# Side-chain swaps in a minibinder for KhpA

The starting design is a 67-residue minibinder that lays two helices against KhpA, a bacterial RNA-binding protein.

Target sequence: MQDADKVFLEYVVKALVDNPNDVKLDRTVDEMGVLISLTVNPADMGKIIGRMGNTAKAIRTLLRIIGMKNNARVNLKINEPEGGMRPESRPVNGEMATKTVDQAMEDLKGI

Starting binder: EKESEKEKIKIIIKMLKLYVKYEEEIFDEYEKAGDGNPEELEKIREMHDKFEDYFESRLIFLIFILQ

Backbone model:
Amino acid sequence: MQDADKVFLEYVVKALVDNPNDVKLDRTVDEMGVLISLTVNPADMGKIIGRMGNTAKAIRTLLRIIGMKNNARVNLKINEPEGGMRPESRPVNGEMATKTVDQAMEDLKGI
Amino acid sequence: EKESEKEKIKIIIKMLKLYVKYEEEIFDEYEKAGDGNPEELEKIREMHDKFEDYFESRLIFLIFILQ
Repeated sequence: MQDADKVFLEYVVKALVDNPNDVKLDRTVDEMGVLISLTVNPADMGKIIGRMGNTAKAIRTLLRIIGMKNNARVNLKINEPEGGMRPESRPVNGEMATKTVDQAMEDLKGI
Repeated sequence: EKESEKEKIKIIIKMLKLYVKYEEEIFDEYEKAGDGNPEELEKIREMHDKFEDYFESRLIFLIFILQ
């Protein structure tokens, strides 16, 4: 399977966004490794980046691990709309009795 | 086999969705604490670090060990 990392990422990103038909990936290979450039609907940019970049970090961690298994260095570039869009720079306020890491770990185990 | 790979992808998608959900809950705790009690902020940070480590460990296990 040639572009397993790209096909995998495409599938994952389409599951995370509200506009999966607007997802575009470009994969290039050079002497530094594999570069995958990701474009999503601007309305979904927040879902891909996440608060404080947490979602993007998770996706990069996943690609790093996939690269380790395939002996490839896989880099992700998320193409951001330039100019006219105000980025989501303020966190959403909320108040919730938190469920602890114990619940998070239990849910991940159930997978 | 190809079915095994599809199952792994489904599991990874679930893990990513849970990661985002709980990261948002953890960030809500940071916002609630704000400039508040340093002990509360440290407790939230420890909770966050534990979650991050567990998430990465589960991904490594799934990708490298489960068939």

The binder's first helix runs from target F8 and Y11 past N54 to the loop holding R51. Its second follows the target helix from K57 to K69. Both also meet the target's C-terminal stretch around A104 and L108.

All structures and binding changes here are computed, and none is measured in the lab. Each step swaps several binder residues in the incumbent, the best design so far.

## Step 1: K14F + E24G + F27V

Q: Binder K14 has no steady partner, E24 makes a backbone hydrogen bond with target R51, and F27 covers target R51, M52 and N54. What does K14F + E24G + F27V do?

A: It is computed to be unfavorable, so the starting design stays. The variant has no reliable placement. Glycine may loosen the helix, and valine offers the loop less surface than a ring.

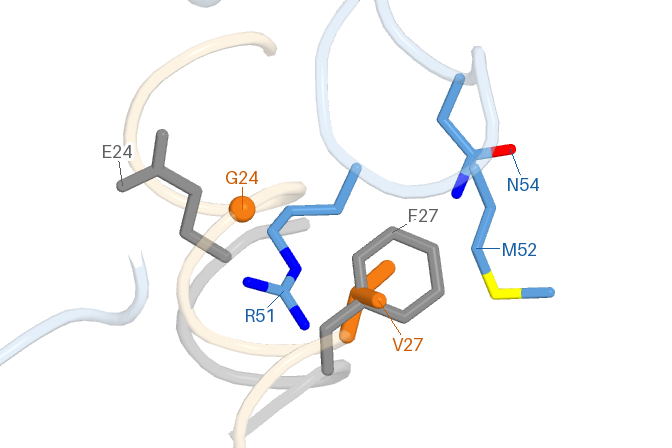
F27V and E24G beside target R51, M52 and N54, with old side chains gray, new ones orange and target residues blue. Each close-up shows one of several predicted models, with close polar atoms joined by dashes; the text follows the consensus of the predictions, so the two can differ.

## Step 2: I12T + Y22F + E23M

Q: Binder I12 touches target F8 and L62, and E23 touches target N54. Y22 lies against target Q103, A104 and D107, hydrogen-bonding to the aspartate. How does I12T + Y22F + E23M fare?

A: The computed change is favorable, and all three swaps carry forward. T12 and M23 keep their predecessors' partners, while F22 shifts to target T100 and V101, which may suit a ring without a hydroxyl. Binder I63 also gains target F8 and I66, although E24 loses its backbone bond.

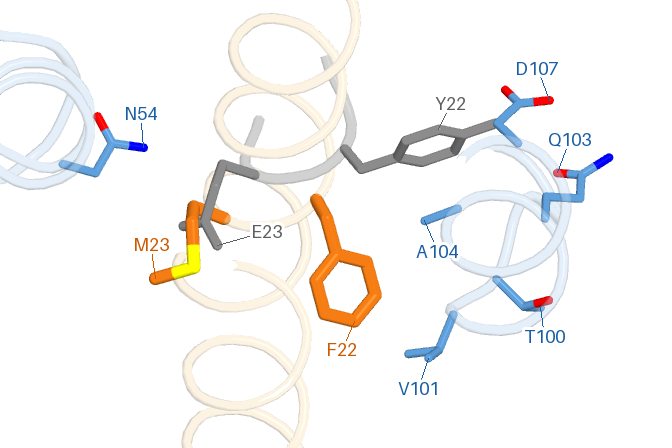
Y22F and E23M with target N54, T100, V101 and D107.

## Step 3: V20Q + E24D + F27Y

Q: Binder V20 rests on target T55, E24 now only grazes target R51 and N54, and F27 covers the nearby loop. What follows from V20Q + E24D + F27Y?

A: This set is computed to be strongly favorable and becomes the incumbent. Q20 hydrogen-bonds to target T55 and the K47 backbone, and D24 restores the backbone bond with R51. Y27 keeps the ring contacts and bonds to target N54, as does binder Y19. Together they plausibly satisfy a polar patch.

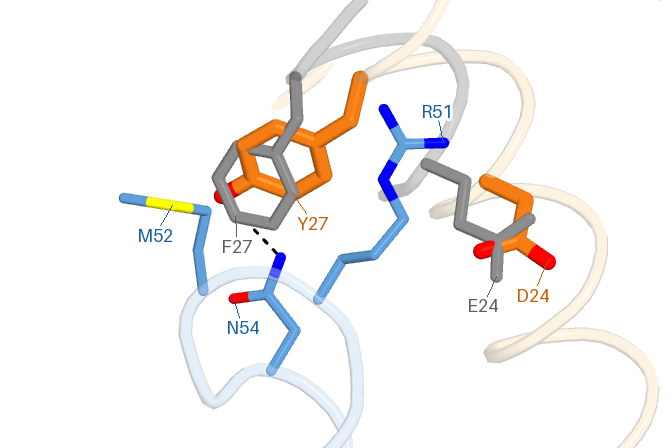
F27Y and E24D beside target R51, M52 and N54.

## Step 4: K17S + Y27F + E52D

Q: Binder K17 brushes target A15 and L16, E52 brushes target N54 and K57, and Y27 bonds to N54. What about K17S + Y27F + E52D?

A: The prediction is strongly unfavorable, with no trustworthy docking. Phenylalanine lacks the bonding hydroxyl, but earlier designs docked with it, so the other swaps may contribute.

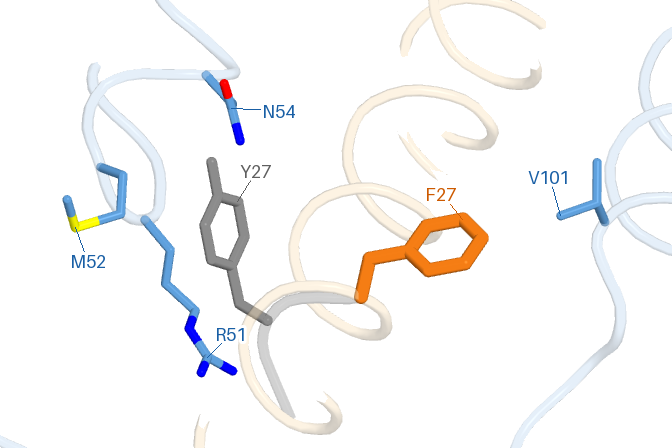
Y27F laid onto the incumbent's pose, near target R51, M52 and N54.

## Step 5: I9K + K32Y + L59M + I63K

Q: Binder I9 meets target F8 and Y11, K32 meets target G94, and L59 and I63 flank target I65. Where does I9K + K32Y + L59M + I63K lead?

A: To a change computed to be very unfavorable, and an uncertain placement. Lysines at 9 and 63 probably bring charge onto a hydrophobic surface, with the latter also near positive target K69.

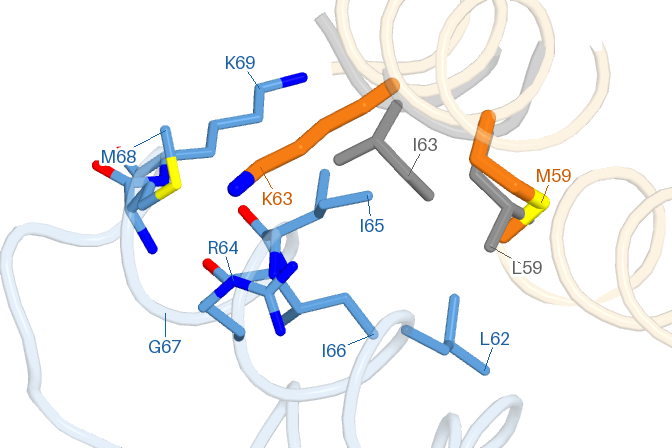
I63K and L59M laid onto the incumbent's pose, near target L62, I65 and K69.

## Step 6: K8D + I9F + Y27D

Q: Binder K8 touches target F8 and sits near the like charge of target K69. I9 meets target F8 and Y11, and Y27 covers the target's R51 loop. How does K8D + I9F + Y27D compare?

A: It is computed to be markedly unfavorable. D8 has no steady partner, while F9 adds target V7. D27 still bonds to target N54 but gives up the ring's packing, suggesting that the bond alone cannot replace it.

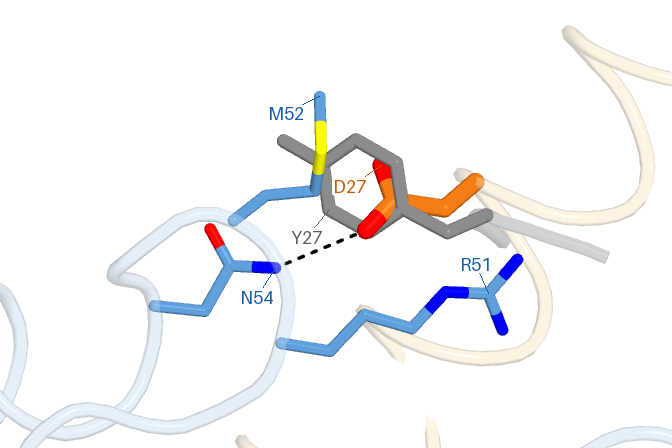
Y27D beside target R51, M52 and N54.

## Step 7: Y19F + F55L + F64I

Q: Binder Y19 bonds to the target N54 backbone and, like F55, touches target A58. F64 covers target I65, M68 and K69. What comes of Y19F + F55L + F64I?

A: A strongly unfavorable computed result, with no dependable arrangement of the chains. Trading two rings for smaller side chains may leave gaps.

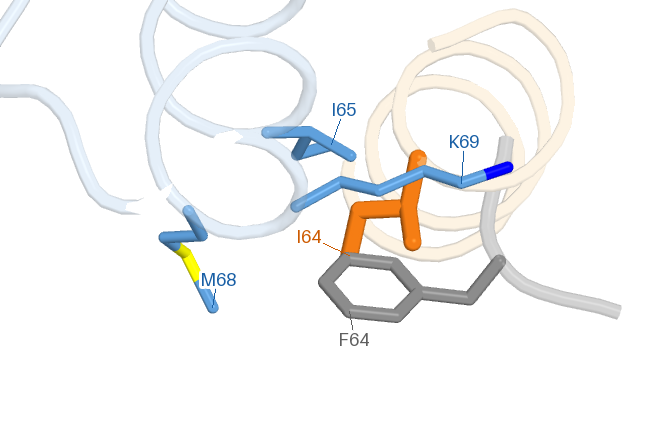
F64I laid onto the incumbent's pose, near target I65, M68 and K69.

## Step 8: I11Q + F51Y + E56Q

Q: Binder I11 touches target I111, and F51 touches target L108. E56 rests on target T61 and forms a salt bridge with R64. What is the effect of I11Q + F51Y + E56Q?

A: The swaps are computed to be highly unfavorable. Q11 keeps its partner and Y51 adds target A104, but neutral Q56 loses the salt bridge. That loss is a likely cost, as is adding polar groups beside hydrophobic residues.

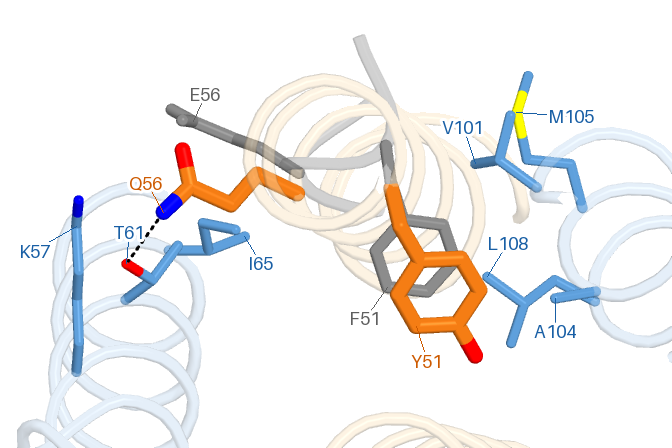
E56Q and F51Y with target T61, A104 and L108.

## Step 9: D24Y + E25S + K50L

Q: Binder D24 has its backbone bond with target R51, E25 skims target M96, and K50 touches target M105. How does D24Y + E25S + K50L turn out?

A: Very unfavorable, by computation, and the binder's position becomes unclear. Tyrosine may crowd the loop and removes a negative charge near the target's arginine.

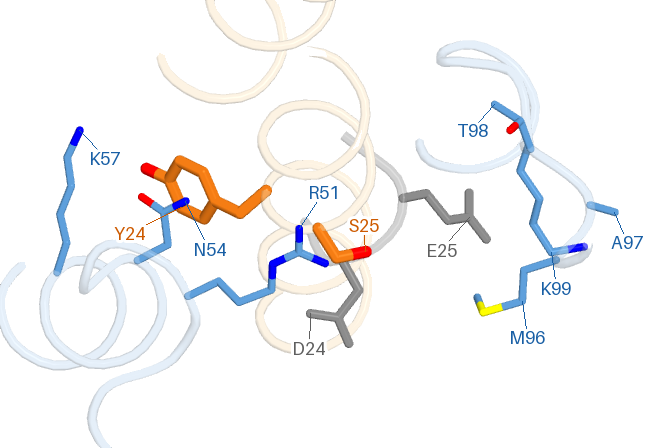
D24Y and E25S laid onto the incumbent's pose, near target R51, N54 and M96.

## Step 10: F22W + Y27V + K32Q

Q: Binder F22 now sits against target V101 and A104, Y27 covers the target's R51 loop, and K32 bonds to the target G94 backbone. What does F22W + Y27V + K32Q bring?

A: The set is computed to be strongly unfavorable and yields no credible complex. Tryptophan may be too bulky, and valine again takes the ring from position 27.

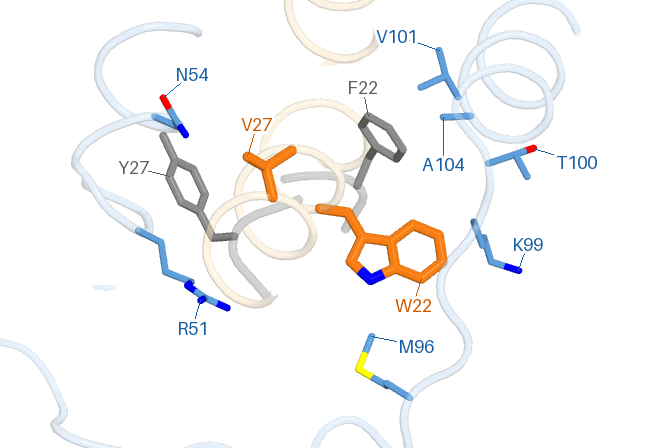
F22W and Y27V laid onto the incumbent's pose, near target R51, N54, V101 and A104.

## Step 11: K17R + E52Y + E56V

Q: Binder K17 and E52 touch the target only lightly, while E56 pairs with target R64. What happens with K17R + E52Y + E56V?

A: The computed effect is heavily unfavorable. R17 bonds to the target A15 backbone, and Y52 meets target K57 and bonds to T61. Yet V56 cannot form the salt bridge, whose loss may outweigh those gains, echoing step 8.

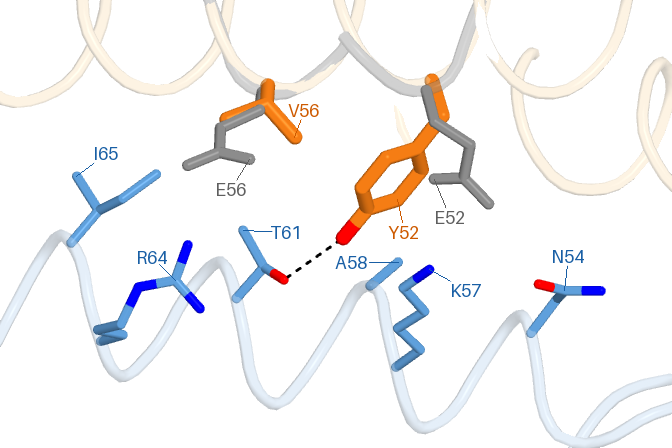
E56V and E52Y with target K57, T61 and R64.

## Step 12: E5Q + L18G + E29D + L59K

Q: Binder E5 grazes target F8, L18 grazes target D107, L108 and I111, and E29 has no steady partner. L59 lies against target L62 and I65. How about E5Q + L18G + E29D + L59K?

A: This is computed to be very unfavorable, with no settled binding position. Lysine probably suits that hydrophobic patch poorly, and glycine may weaken the first helix.

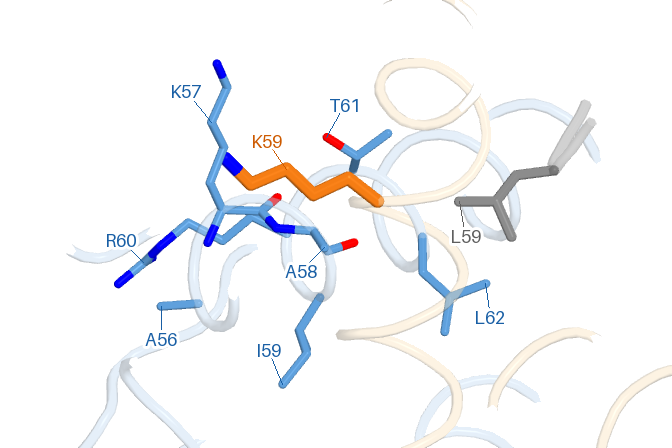
L59K laid onto the incumbent's pose, near target A58, T61 and L62.

## Step 13: Y27F + F55Y + F64Y

Q: Binder Y27 bonds to target N54, F55 touches target A58, and F64 covers target I65, M68 and K69. What results from moving hydroxyls with Y27F + F55Y + F64Y?

A: The predicted change is sharply unfavorable. Binder F27 and Y19 lack the earlier bonds to target N54, and Y64 loses target M68. Y55 gains a bond to the target A58 backbone, but perhaps too little to repay burying a hydroxyl.

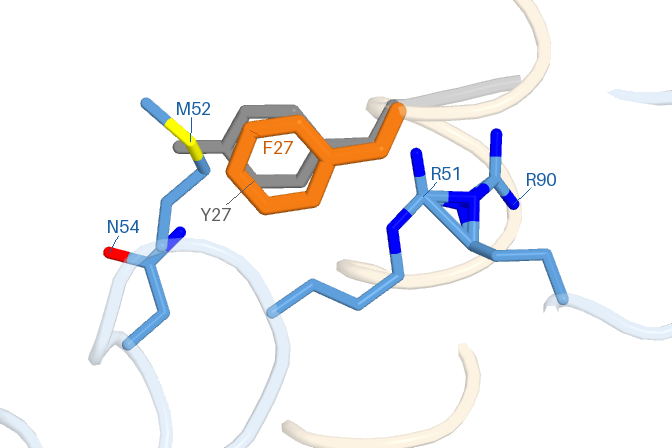
Y27F with target R51, M52, N54 and R90.

## Step 14: I9L + I13V + Y19H + E25A

Q: Binder I9 meets target F8 and Y11, and I13 meets target V12 and A15. Y19 touches target A58 and bonds to N54, while E25 skims target M96. How does I9L + I13V + Y19H + E25A do?

A: It is computed to be favorable, and all four swaps enter the incumbent. L9 adds target V7, V13 adds target Y11, and A25 nestles against target T100 and V101. H19 keeps its neighbors without the hydrogen bond, and binder L16 gains target V12 and I59. A closer hydrophobic fit is the likely reason.

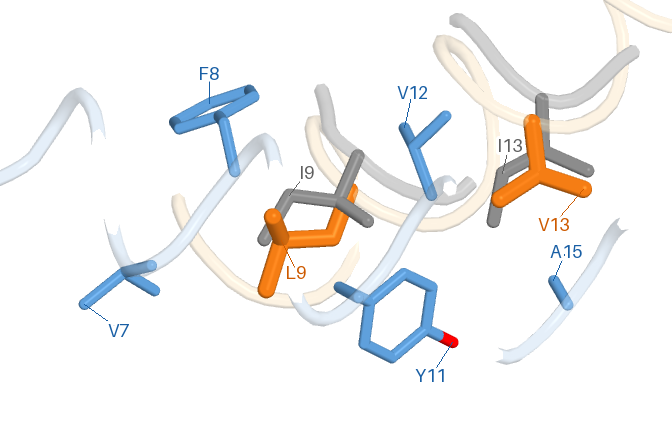
I9L and I13V against target V7, F8, Y11, V12 and A15.

## Step 15: K10R + E29S + F64R

Q: Binder K10 brushes target Y11, and E29 now touches target A97 and bonds to the T98 backbone. F64 still covers target I65, M68 and K69. What of K10R + E29S + F64R?

A: The swaps are computed to be unfavorable. R10 remains peripheral, S29 loses the bond, and R64 retains only target I65. Its charge may sit poorly near target K69.

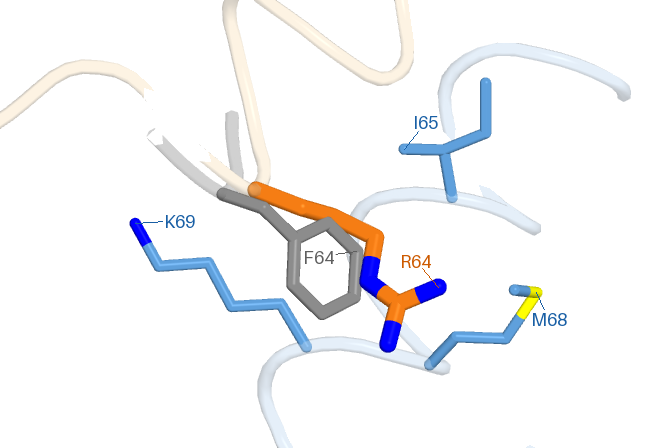
F64R beside target I65, M68 and K69.

## Step 16: K14T + L16M + H19L

Q: Binder K14 now touches target I111, L16 sits among target V12, A58 and I59, and H19 meets target N54 and A58. What does K14T + L16M + H19L change?

A: The computed outcome is strongly unfavorable, leaving the placement in doubt. Methionine may fit the pocket less well, and leucine offers target N54 no polar group.

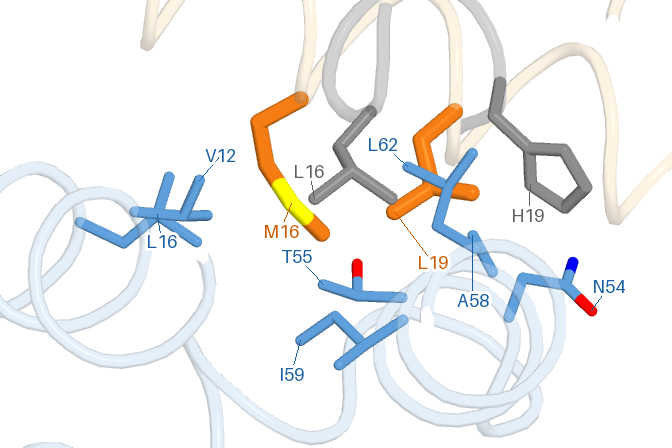
L16M and H19L laid onto the incumbent's pose, near target V12, N54, A58 and I59.

## Step 17: Q20R + K21R + R58Y

Q: Binder Q20 bonds to target T55 and K47, K21 pairs with target D107, and R58 bonds to the target I111 backbone. Where does Q20R + K21R + R58Y leave things?

A: It is computed to be roughly neutral, so the incumbent stays. R20 trades target T55 for the target L16 backbone and keeps K47. R21 preserves the salt bridge and Y58 the backbone bond, so gains and losses may cancel.

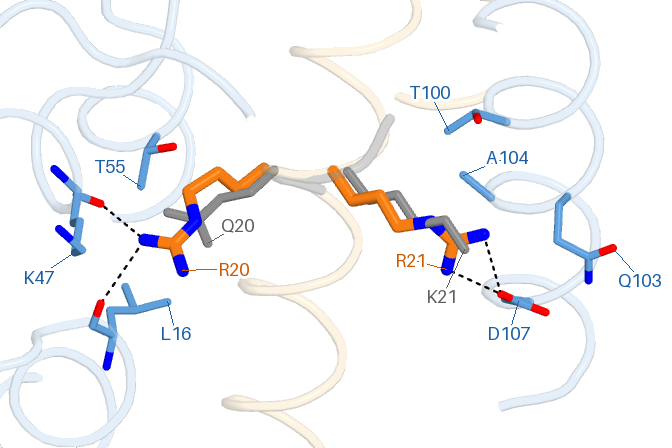
K21R and Q20R with target L16, K47, T55 and D107.

## Step 18: V13F + K32S + F55M

Q: Binder V13 fits against target Y11, V12 and A15, K32 touches target V92 and G94, and F55 spans target A58 and L108. What follows from V13F + K32S + F55M?

A: The change is computed to be very unfavorable, with no convincing docked structure. Phenylalanine may overfill the space at 13, while methionine removes a ring linking two target helices.

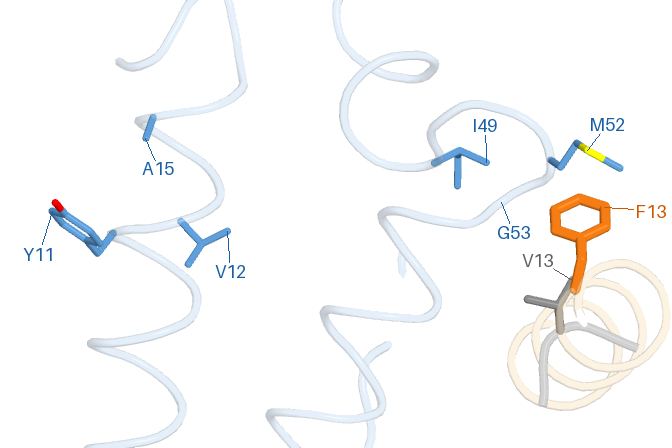
V13F laid onto the incumbent's pose, near target Y11, V12 and A15.

## What KhpA wants from a binder

The overall best design comes from step 14 and carries the swaps of steps 2, 3 and 14. Its interface is confidently modelled, and it is computed to be far more favorable than the start.

Final binder: EKESEKEKLKITVKMLKLHQKFMDAIYDEYEKAGDGNPEELEKIREMHDKFEDYFESRLIFLIFILQ

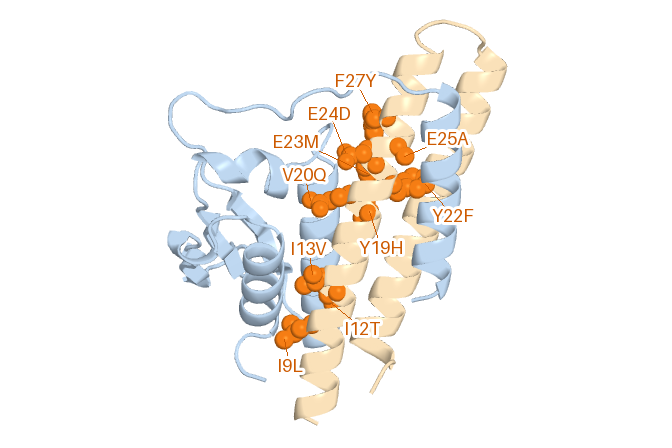
The final complex, with the target pale blue, the binder pale orange and side chains that differ from the start as orange spheres.

Because the swaps come in groups, each position's role is an inference. The predictions favor compact, mostly hydrophobic side chains at binder 9, 12, 13 and 16, facing target V7 through A15. They favor aliphatic residues at binder 59 and 63 around target I65, and phenylalanines at 22, 51, 55 and 64, with a small alanine at 25.

At the polar patches, they favor a hydrogen-bond donor at binder 20 for the target K47 backbone and tyrosine at 27 over the target's R51 loop. Binder D28 and E31 pair with target R51, binder E56 with target R64, and a positive side chain at 21 with target D107.

The predictions argue against charges on the hydrophobic face, glycine in the first helix, extra bulk at 13 or 22, and giving up the ring at 27 or the acid at 56.